# Designing a minibinder against DinB

The target was the damage-inducible protein DinB from Candidatus Sumerlaeota.

Target sequence: MNDISPARFVLDFNTNALRTVRLVRTFTDADLDLRPGEGSMTTAEQFNHLCACHNFMRGVLEDESPTTELFHKSYDVSSVKAAIASLGGSIGQVQSAASRVTQGMWEEKISPFGLDWLMTRGQMAYLMIEHEVHHRGQLTVYARVAGHTPVNLYLPVDDTVLNI

Starting minibinder: MRRRSDESDRVIERLLAVLATLRRRLKAIKNSAKDDGDPTARELLALLSEFYFFAFFARRVIPYLGSGAEEFEEEVSRVREELREVLRRS

This is the structural model for those sequences.
Amino acid sequence: MNDISPARFVLDFNTNALRTVRLVRTFTDADLDLRPGEGSMTTAEQFNHLCACHNFMRGVLEDESPTTELFHKSYDVSSVKAAIASLGGSIGQVQSAASRVTQGMWEEKISPFGLDWLMTRGQMAYLMIEHEVHHRGQLTVYARVAGHTPVNLYLPVDDTVLNI
Amino acid sequence: MRRRSDESDRVIERLLAVLATLRRRLKAIKNSAKDDGDPTARELLALLSEFYFFAFFARRVIPYLGSGAEEFEEEVSRVREELREVLRRS
């Protein structure tokens, strides 16, 4: 039996976030304006979205009522190098916030978007990992449309993927 | 004949209120777009991220709330259509 905990979340988030950065590294600056379908985000918009959702995840880990205001920041995604730096920063903020989450905080119900106590902090935190994987999956298609073949993202990963 | 609980009704109302705010912000961007460079582009990026995450989140909540899903999805479609229009112009 595996119990989900803040300590396990840190491991799962780190692995998944660094896999995202590994995928981001497969793009070039020429790919940033690619929009695969009408109404979809561009590659650069996807990178900004990942950073913004890391900031929202930080709010989930720190606050009882994380709000939409956390999305009102934008990030430097003007180049792949800049996007990796922005992701390193937003990932670091999540890591720092997660290190302060106690088991008691993990089990507390929180009110994201002002909704009445639907989820615990831990449930919301894992929803944010699901969201990351969702967008990473979309980005594998972006990479193929741009003419790349992404490497195996599931090989062991560490923070050297953040080196620019 | 089915009725939502008071809690479910409040959650659906809150979800729709978030979308209404997003629509108002999007309309403001549409009305002012050609006069502001960087601030308008940055606000569009922020709104995109909020909308996409919010729609993702809400779809995981609504099935547990009963009958609010059709109304919510209609409003998501309206915001998406308006967003698509702005993205064509930018």

Every structure and binding effect described here was predicted by computation, and none is an experimental result.

## The rim around target Arg35 and Glu45

The first variant made three replacements in the binder: Arg14→Lys, Arg42→Lys and Leu87→Arg. Arg14, in helix 1, had rested on target Leu115, Arg42 had grazed target Ser74, and Leu87, in helix 3, had leaned on target Arg35. The set was predicted to improve binding and became the reference, the design on which further replacements were made. Lys14 added a salt bridge to target Asp116 and a hydrogen bond to the Gly114 backbone. Arg87, despite the like charge of target Arg35 nearby, paired with target Glu45 and hydrogen-bonded to the Ser40 backbone. Either set of polar contacts could explain the gain.

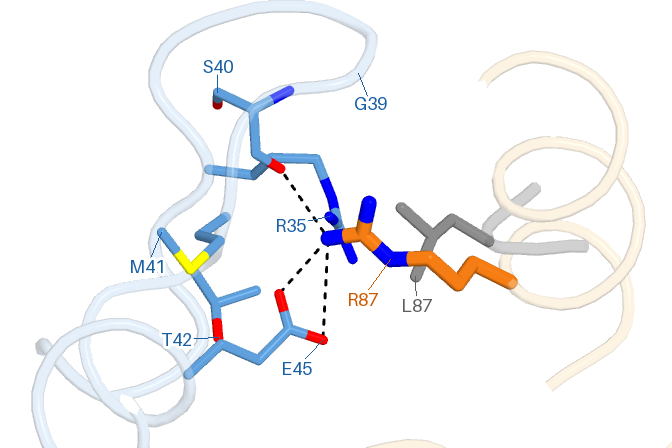
Leu87→Arg beside target Arg35, Ser40 and Glu45, with the old side chain gray, the new one orange and target residues blue. Dashes in these pictures mark polar contacts in a single prediction; some don't hold up in repeat predictions, and the text doesn't count them.

Next came Arg60→Lys and Arg87→Phe, at the binder residues that formed salt bridges with target Glu130 and Glu45, respectively. This variant was predicted to impair binding. Lys60 kept its bridge, but Phe87 could only lie against target Arg35 and Glu45, and binder Lys14 lost its bridge too. The missing charge pairs were the likely cost.

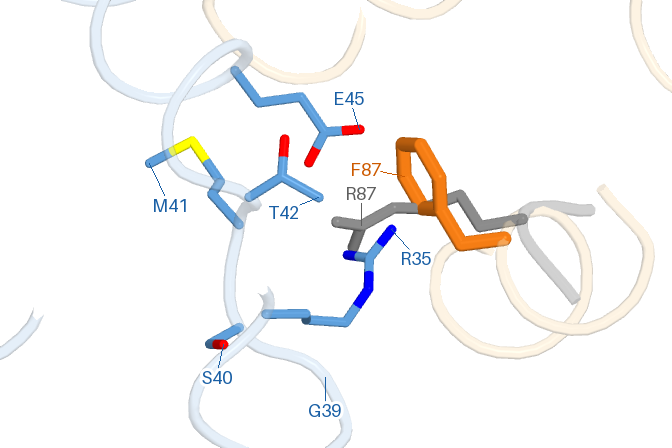
Arg87→Phe among target Arg35, Ser40 and Glu45.

## The middle of helix 2

Leu45→Lys, Ser49→Arg and Phe53→Tyr ran along one face of the binder's second helix. Leu45 had touched target Glu45, Asn48 and Ser74, and Ser49 had hydrogen-bonded to target Asn48 and His49. Phe53 had filled a largely hydrophobic pocket that included target Cys53, Phe56, Phe71, Phe113 and Met128. The prediction was severely impaired binding, with no reliable placement of the binder. A long arginine in a serine's space, or a hydroxyl in that pocket, might each have been disruptive.

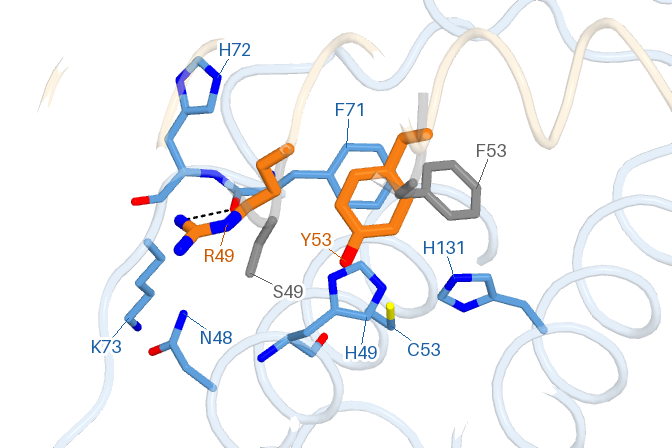
Phe53→Tyr and Ser49→Arg near target His49, Cys53, Phe71 and His131.

Val11→Glu and Phe53→Gln changed the same pocket residue along with a valine that touched target Leu115. Binding was predicted to be greatly impaired, and the complex could not be modelled with confidence. Both replacements put polar groups against greasy surfaces, where shedding water would probably bring little in return.

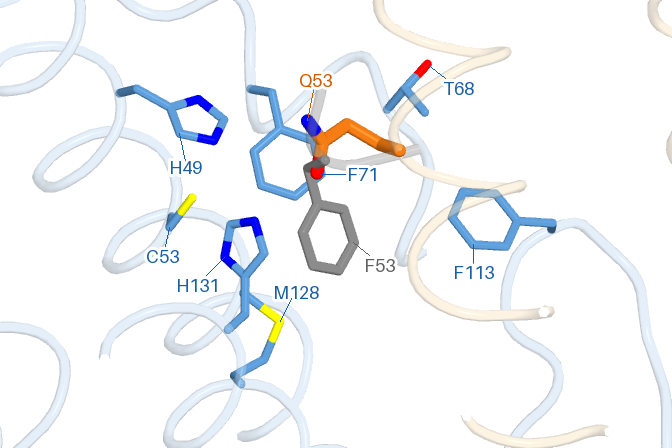
Phe53→Gln with target Cys53, Phe71, Phe113 and Met128.

The following variant combined Phe56→Leu, Arg84→Met and Arg87→Val. Binder Phe56 had covered target Leu127, Glu130 and His131, Arg84 had met target Gly39, and Arg87 had paired with target Glu45. These replacements were predicted to impair binding heavily. Leu56 reached target His131 and His134 but left Leu127 and Glu130, Met84 stayed by Gly39, and Val87 hardly reached the target. Losing both a ring and a salt bridge plausibly explained the drop.

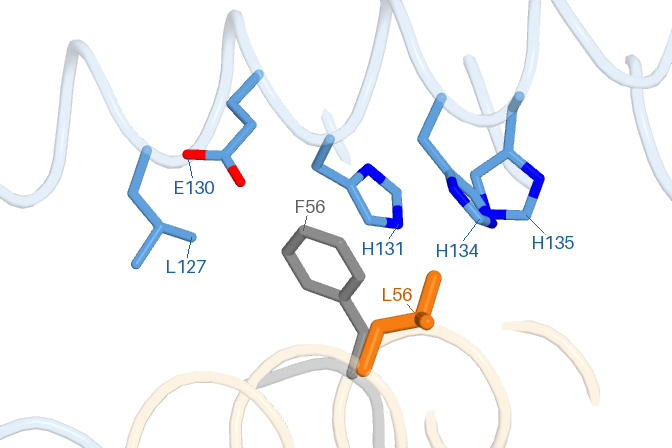
Phe56→Leu beside target Leu127, Glu130, His131 and His134.

Phe56→Trp and Arg84→Glu altered the same ring over target Leu127 and the same arginine by target Gly39. The pair was predicted to improve binding, and the variant became the reference. Trp56 kept the phenylalanine's partners and extended to target His134, while Glu84 formed a salt bridge with target Arg35. The broader ring and the complementary charge may both have helped.

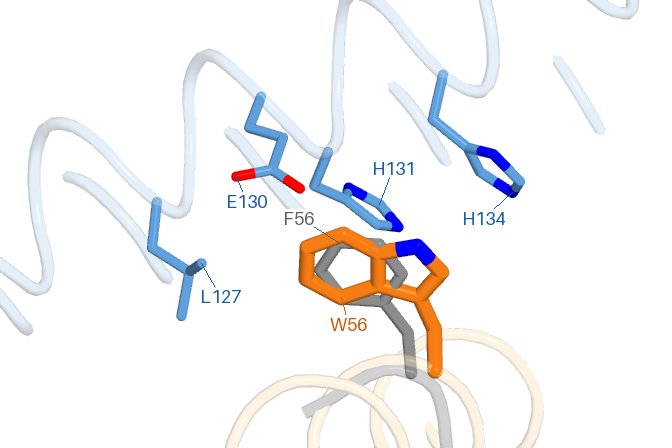
Phe56→Trp against target Leu127, Glu130, His131 and His134.

## The flanks of helix 2

In Leu45→Ala, Ala46→Leu and Arg87→Asn, the outgoing leucine had spanned target Glu45, Asn48 and Ser74, the alanine had touched target Lys73, and the arginine had bridged to target Glu45. A large impairment of binding was predicted. Leu46 found target His72 and Ser74, but Ala45 retained only Glu45, and Asn87 made just glancing contact. Binder Glu84 also lost its bridge to target Arg35, so this rim probably lost much of its support.

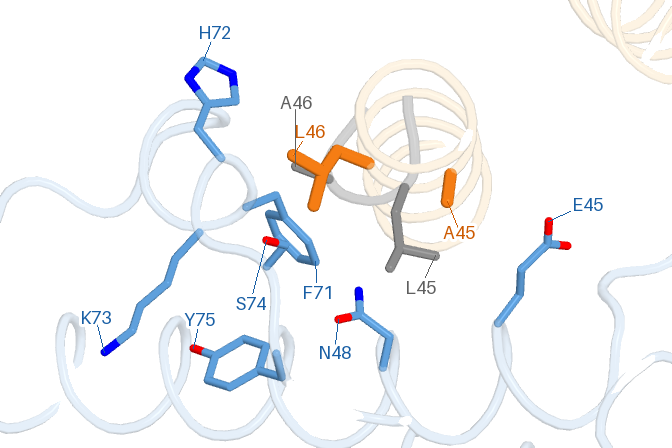
Ala46→Leu and Leu45→Ala near target Glu45, Asn48, His72 and Ser74.

Leu48→Tyr and Glu50→Pro replaced a leucine lying on target Met41 and Glu45 and a glutamate lying on target Thr68 and Phe71. Together they were predicted to impair binding. Tyr48 lost the methionine. Pro50 kept both neighbors, but the adjacent binder Ser49 lost hydrogen bonds to the target. Proline lacks the backbone NH that a helix relies on, so it may have distorted this turn.

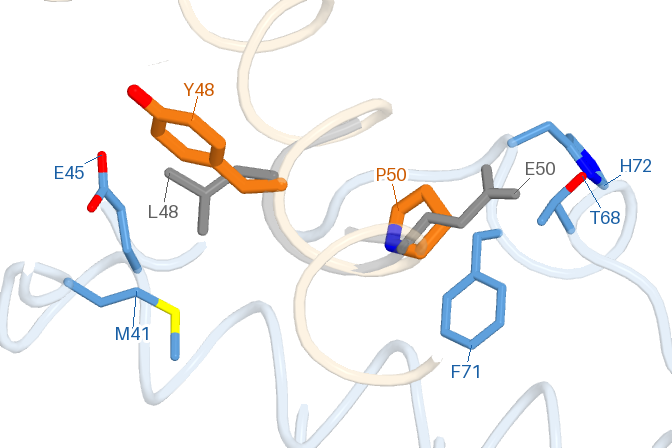
Glu50→Pro and Leu48→Tyr with target Met41, Glu45, Thr68 and Phe71.

Phe54→Trp and Arg60→Trp came next. Phe54 had contacted target Phe113, while Arg60 had lain along target Leu127 and paired with Glu130. This variant was predicted to impair binding sharply. Trp54 added target Thr68, and Trp60 kept its neighbors but could not form the salt bridge. Binder Phe53 and Phe57 lost target Cys53 and Pro112, respectively, suggesting that the extra bulk unsettled the core.

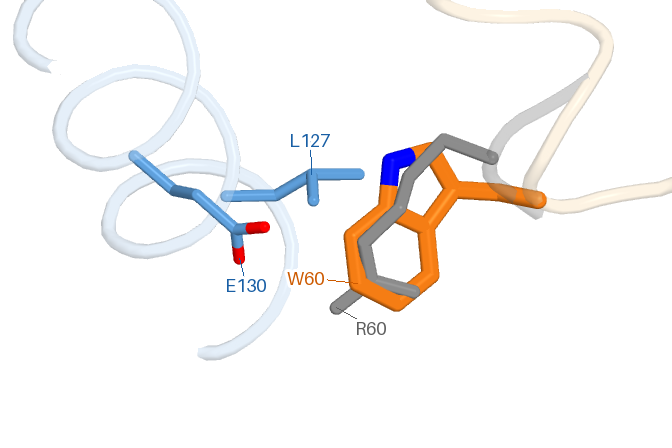
Arg60→Trp beside target Leu127 and Glu130.

Arg25→Leu and Leu48→Ala involved helix 1's hydrogen bond to target His72 and helix 2's contact with target Met41 and Glu45. Predicted binding was badly impaired, and no trustworthy arrangement of the two proteins emerged. Leucine's side chain cannot hydrogen-bond and alanine covers little surface, so two separate supports may have failed together.

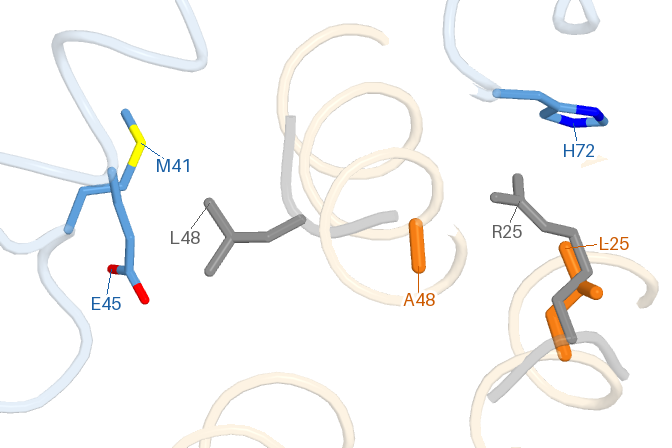
Leu48→Ala and Arg25→Leu, overlaid on the reference pose, with target Met41, Glu45 and His72.

Another variant carried Leu45→Glu, Ala46→Gly and Leu48→Trp, where the old residues had met target Met41, Glu45, Asn48, Lys73 and Ser74 between them. It was predicted to impair binding. The binder's new Glu45 touched only target Asn48, Gly46 merely brushed target Phe71, and Trp48 found no lasting partner. An acid near the target's own Glu45 and a helix-loosening glycine could have added to the lost packing.

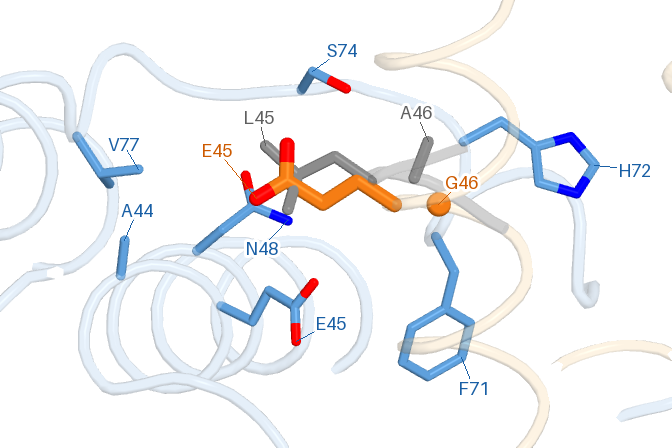
Leu45→Glu and Ala46→Gly near target Glu45, Asn48, Phe71 and Ser74.

## The target loops around His72 and Leu115

Arg25→Lys and Ile62→Tyr changed the hydrogen-bond partner of target His72 and a binder loop residue that skimmed target Leu115 and Leu118. Binding was predicted to stay about the same, and neither replacement was kept. Lys25 gave up the hydrogen bond, while Tyr62 settled against target Leu115. Either the effects cancelled or neither contact mattered much.

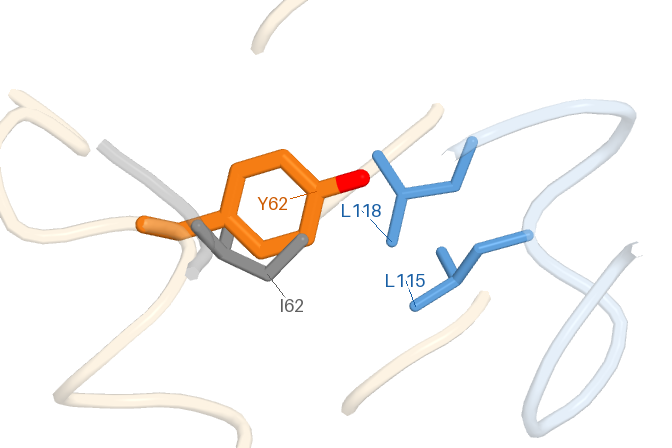
Ile62→Tyr beside target Leu115 and Leu118.

Then came Lys14→Asn, Lys42→Thr and Leu45→Tyr. Lys14 had bonded to target Gly114 and Asp116, Lys42 had only grazed target Ser74, and Leu45 had touched target Glu45, Asn48 and Ser74. The prediction was impaired binding. Tyr45 exchanged target Ser74 for Val77, and Thr42 remained marginal. Asn14 kept target Leu115 but lost both polar contacts, a plausible cost even though binder Arg10 took over the bridge to Asp116.

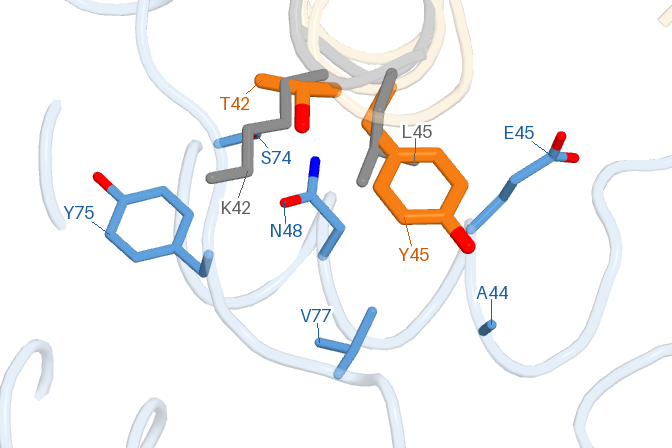
Leu45→Tyr and Lys42→Thr near target Glu45, Asn48, Ser74 and Val77.

## The aromatic core

Lys42→Val, Phe57→Ala and Val61→Phe were made together. Lys42 had been peripheral, Phe57 had nestled among target Pro112, Phe113, Leu115, Leu118, Met124 and Leu127, and Val61 had touched target Met119 and Leu127. The combination was predicted to impair binding greatly. Ala57 made no consistent contact, and Val42 stayed marginal. Phe61 reached target Trp117 and Met119, which apparently could not make up for the vacated hydrophobic patch.

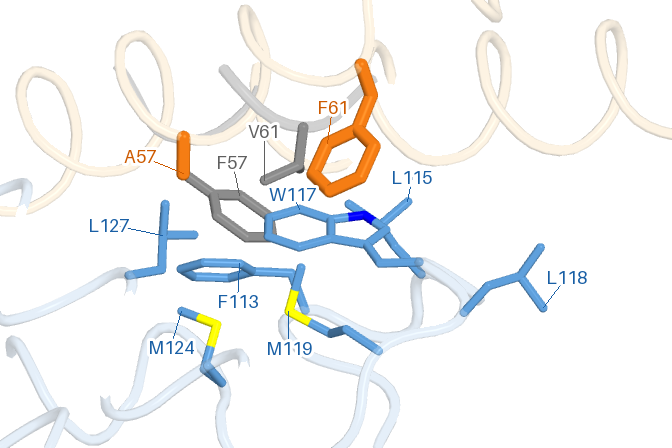
Phe57→Ala and Val61→Phe among target Phe113, Trp117, Met119 and Leu127.

Leu48→Asn and Phe53→Thr replaced the leucine on target Met41 and Glu45 and the ring in the neighboring pocket. Here the predicted impairment of binding was severe. Asn48 scarcely met the methionine, and Thr53 retained only target Phe71. These short, polar side chains probably left both surfaces poorly covered.

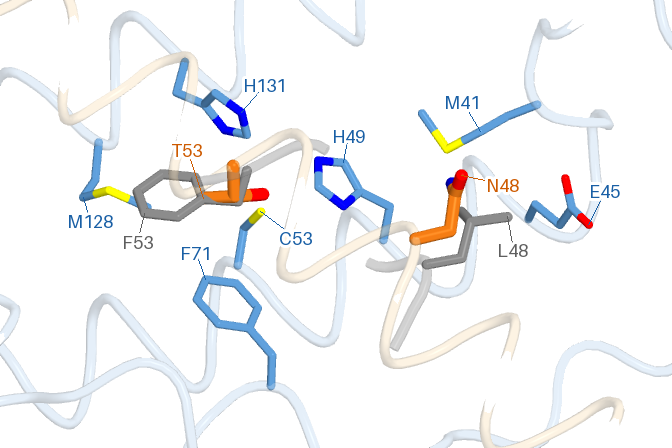
Phe53→Thr and Leu48→Asn with target Met41, Cys53, Phe71 and Met128.

Ala46→Met and Phe53→Ile altered the contact with target Lys73 and, again, the pocket residue. They were predicted to impair binding. Met46 spread across target Phe71, His72 and Lys73, while Ile53 kept most of the pocket but lost target Phe113. The drop was smaller than in the other variants at position 53, consistent with a nonpolar side chain partly standing in for the ring, although the accompanying replacements differed.

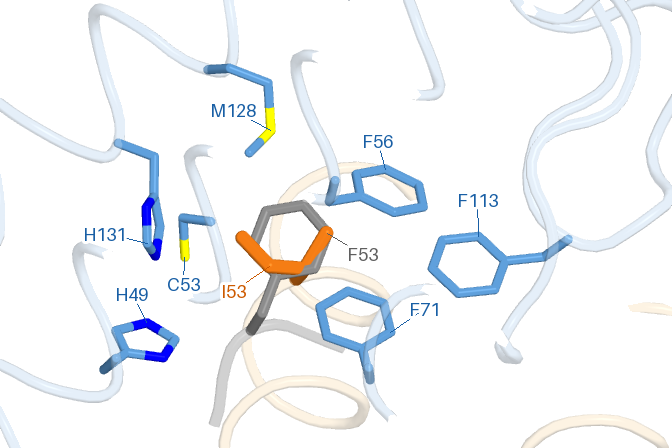
Phe53→Ile among target Cys53, Phe56, Phe71, Phe113 and Met128.

## The edges near target Glu45 and Thr68

Leu48→Glu and Arg87→Glu changed two binder neighbors of target Glu45, one packed against it and one paired with its charge. Impaired binding was predicted. Both new carboxylates sat near that glutamate, probably replacing attraction with repulsion, and binder Glu84 lost its bridge to target Arg35.

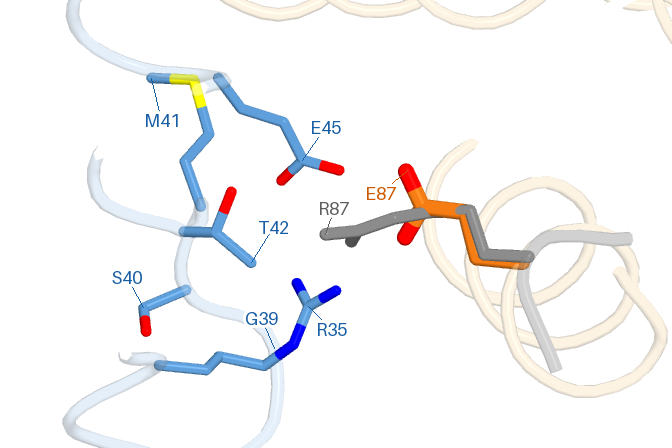
Arg87→Glu near target Arg35, Ser40 and Glu45.

Ser8→Glu and Glu50→Ala replaced a serine with no regular target partner and the glutamate against target Thr68 and Phe71. This variant was predicted to improve binding and became the reference. Glu8 made no steady contact either, and Ala50 kept target Phe71. Meanwhile binder Val18 reached target Phe113, Leu22 reached Thr68, and Arg25 traded its bond to His72 for the Thr68 backbone. The small, helix-friendly alanine may have let helix 1 settle closer, though it was never tested without Glu8.

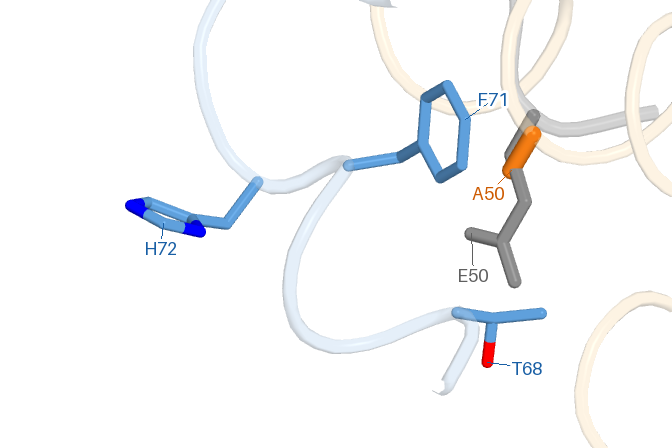
Glu50→Ala beside target Thr68, Phe71 and His72.

## The whole interface

That last reference was the best design overall, with a confidently modelled interface and far better predicted binding than the start. It carried Ser8→Glu, Arg14→Lys, Arg42→Lys, Glu50→Ala, Phe56→Trp, Arg84→Glu and Leu87→Arg.

Final sequence: MRRRSDEEDRVIEKLLAVLATLRRRLKAIKNSAKDDGDPTAKELLALLSAFYFFAWFARRVIPYLGSGAEEFEEEVSRVREELEEVRRRS

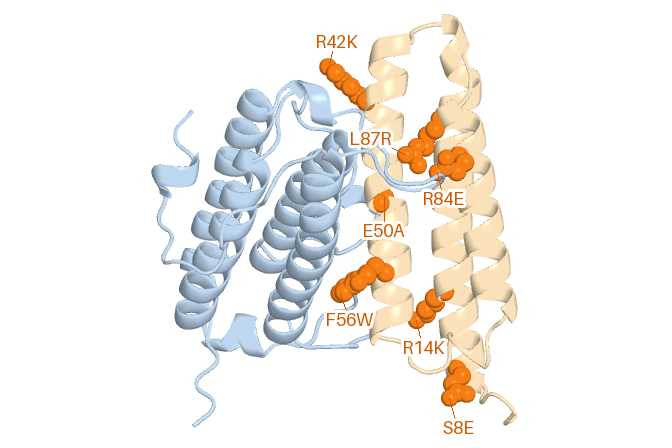
The final complex, with the target pale blue, the binder pale orange and side chains that differ from the start as orange spheres.

Because replacements always came in groups, the preferences at single positions remain inferences. The predictions favored an aromatic core on binder helix 2: Phe53 in the pocket by target Phe71 and Met128, Phe57 on the patch around target Phe113 and Met124, and Trp56 across target Leu127 to His134. Beside it, they favored leucines at 45 and 48 and small residues at 46, 49 and 50.

Around that core, they favored matched charges, with binder Lys14 facing target Asp116, Arg60 facing Glu130 and Arg87 facing Glu45. Binder Glu84 may suit target Arg35, though that bridge was absent from the final model. The predictions argued against small or polar residues in the core, added bulk at 54 and 60, proline or glycine within helix 2, and acidic side chains next to target Glu45.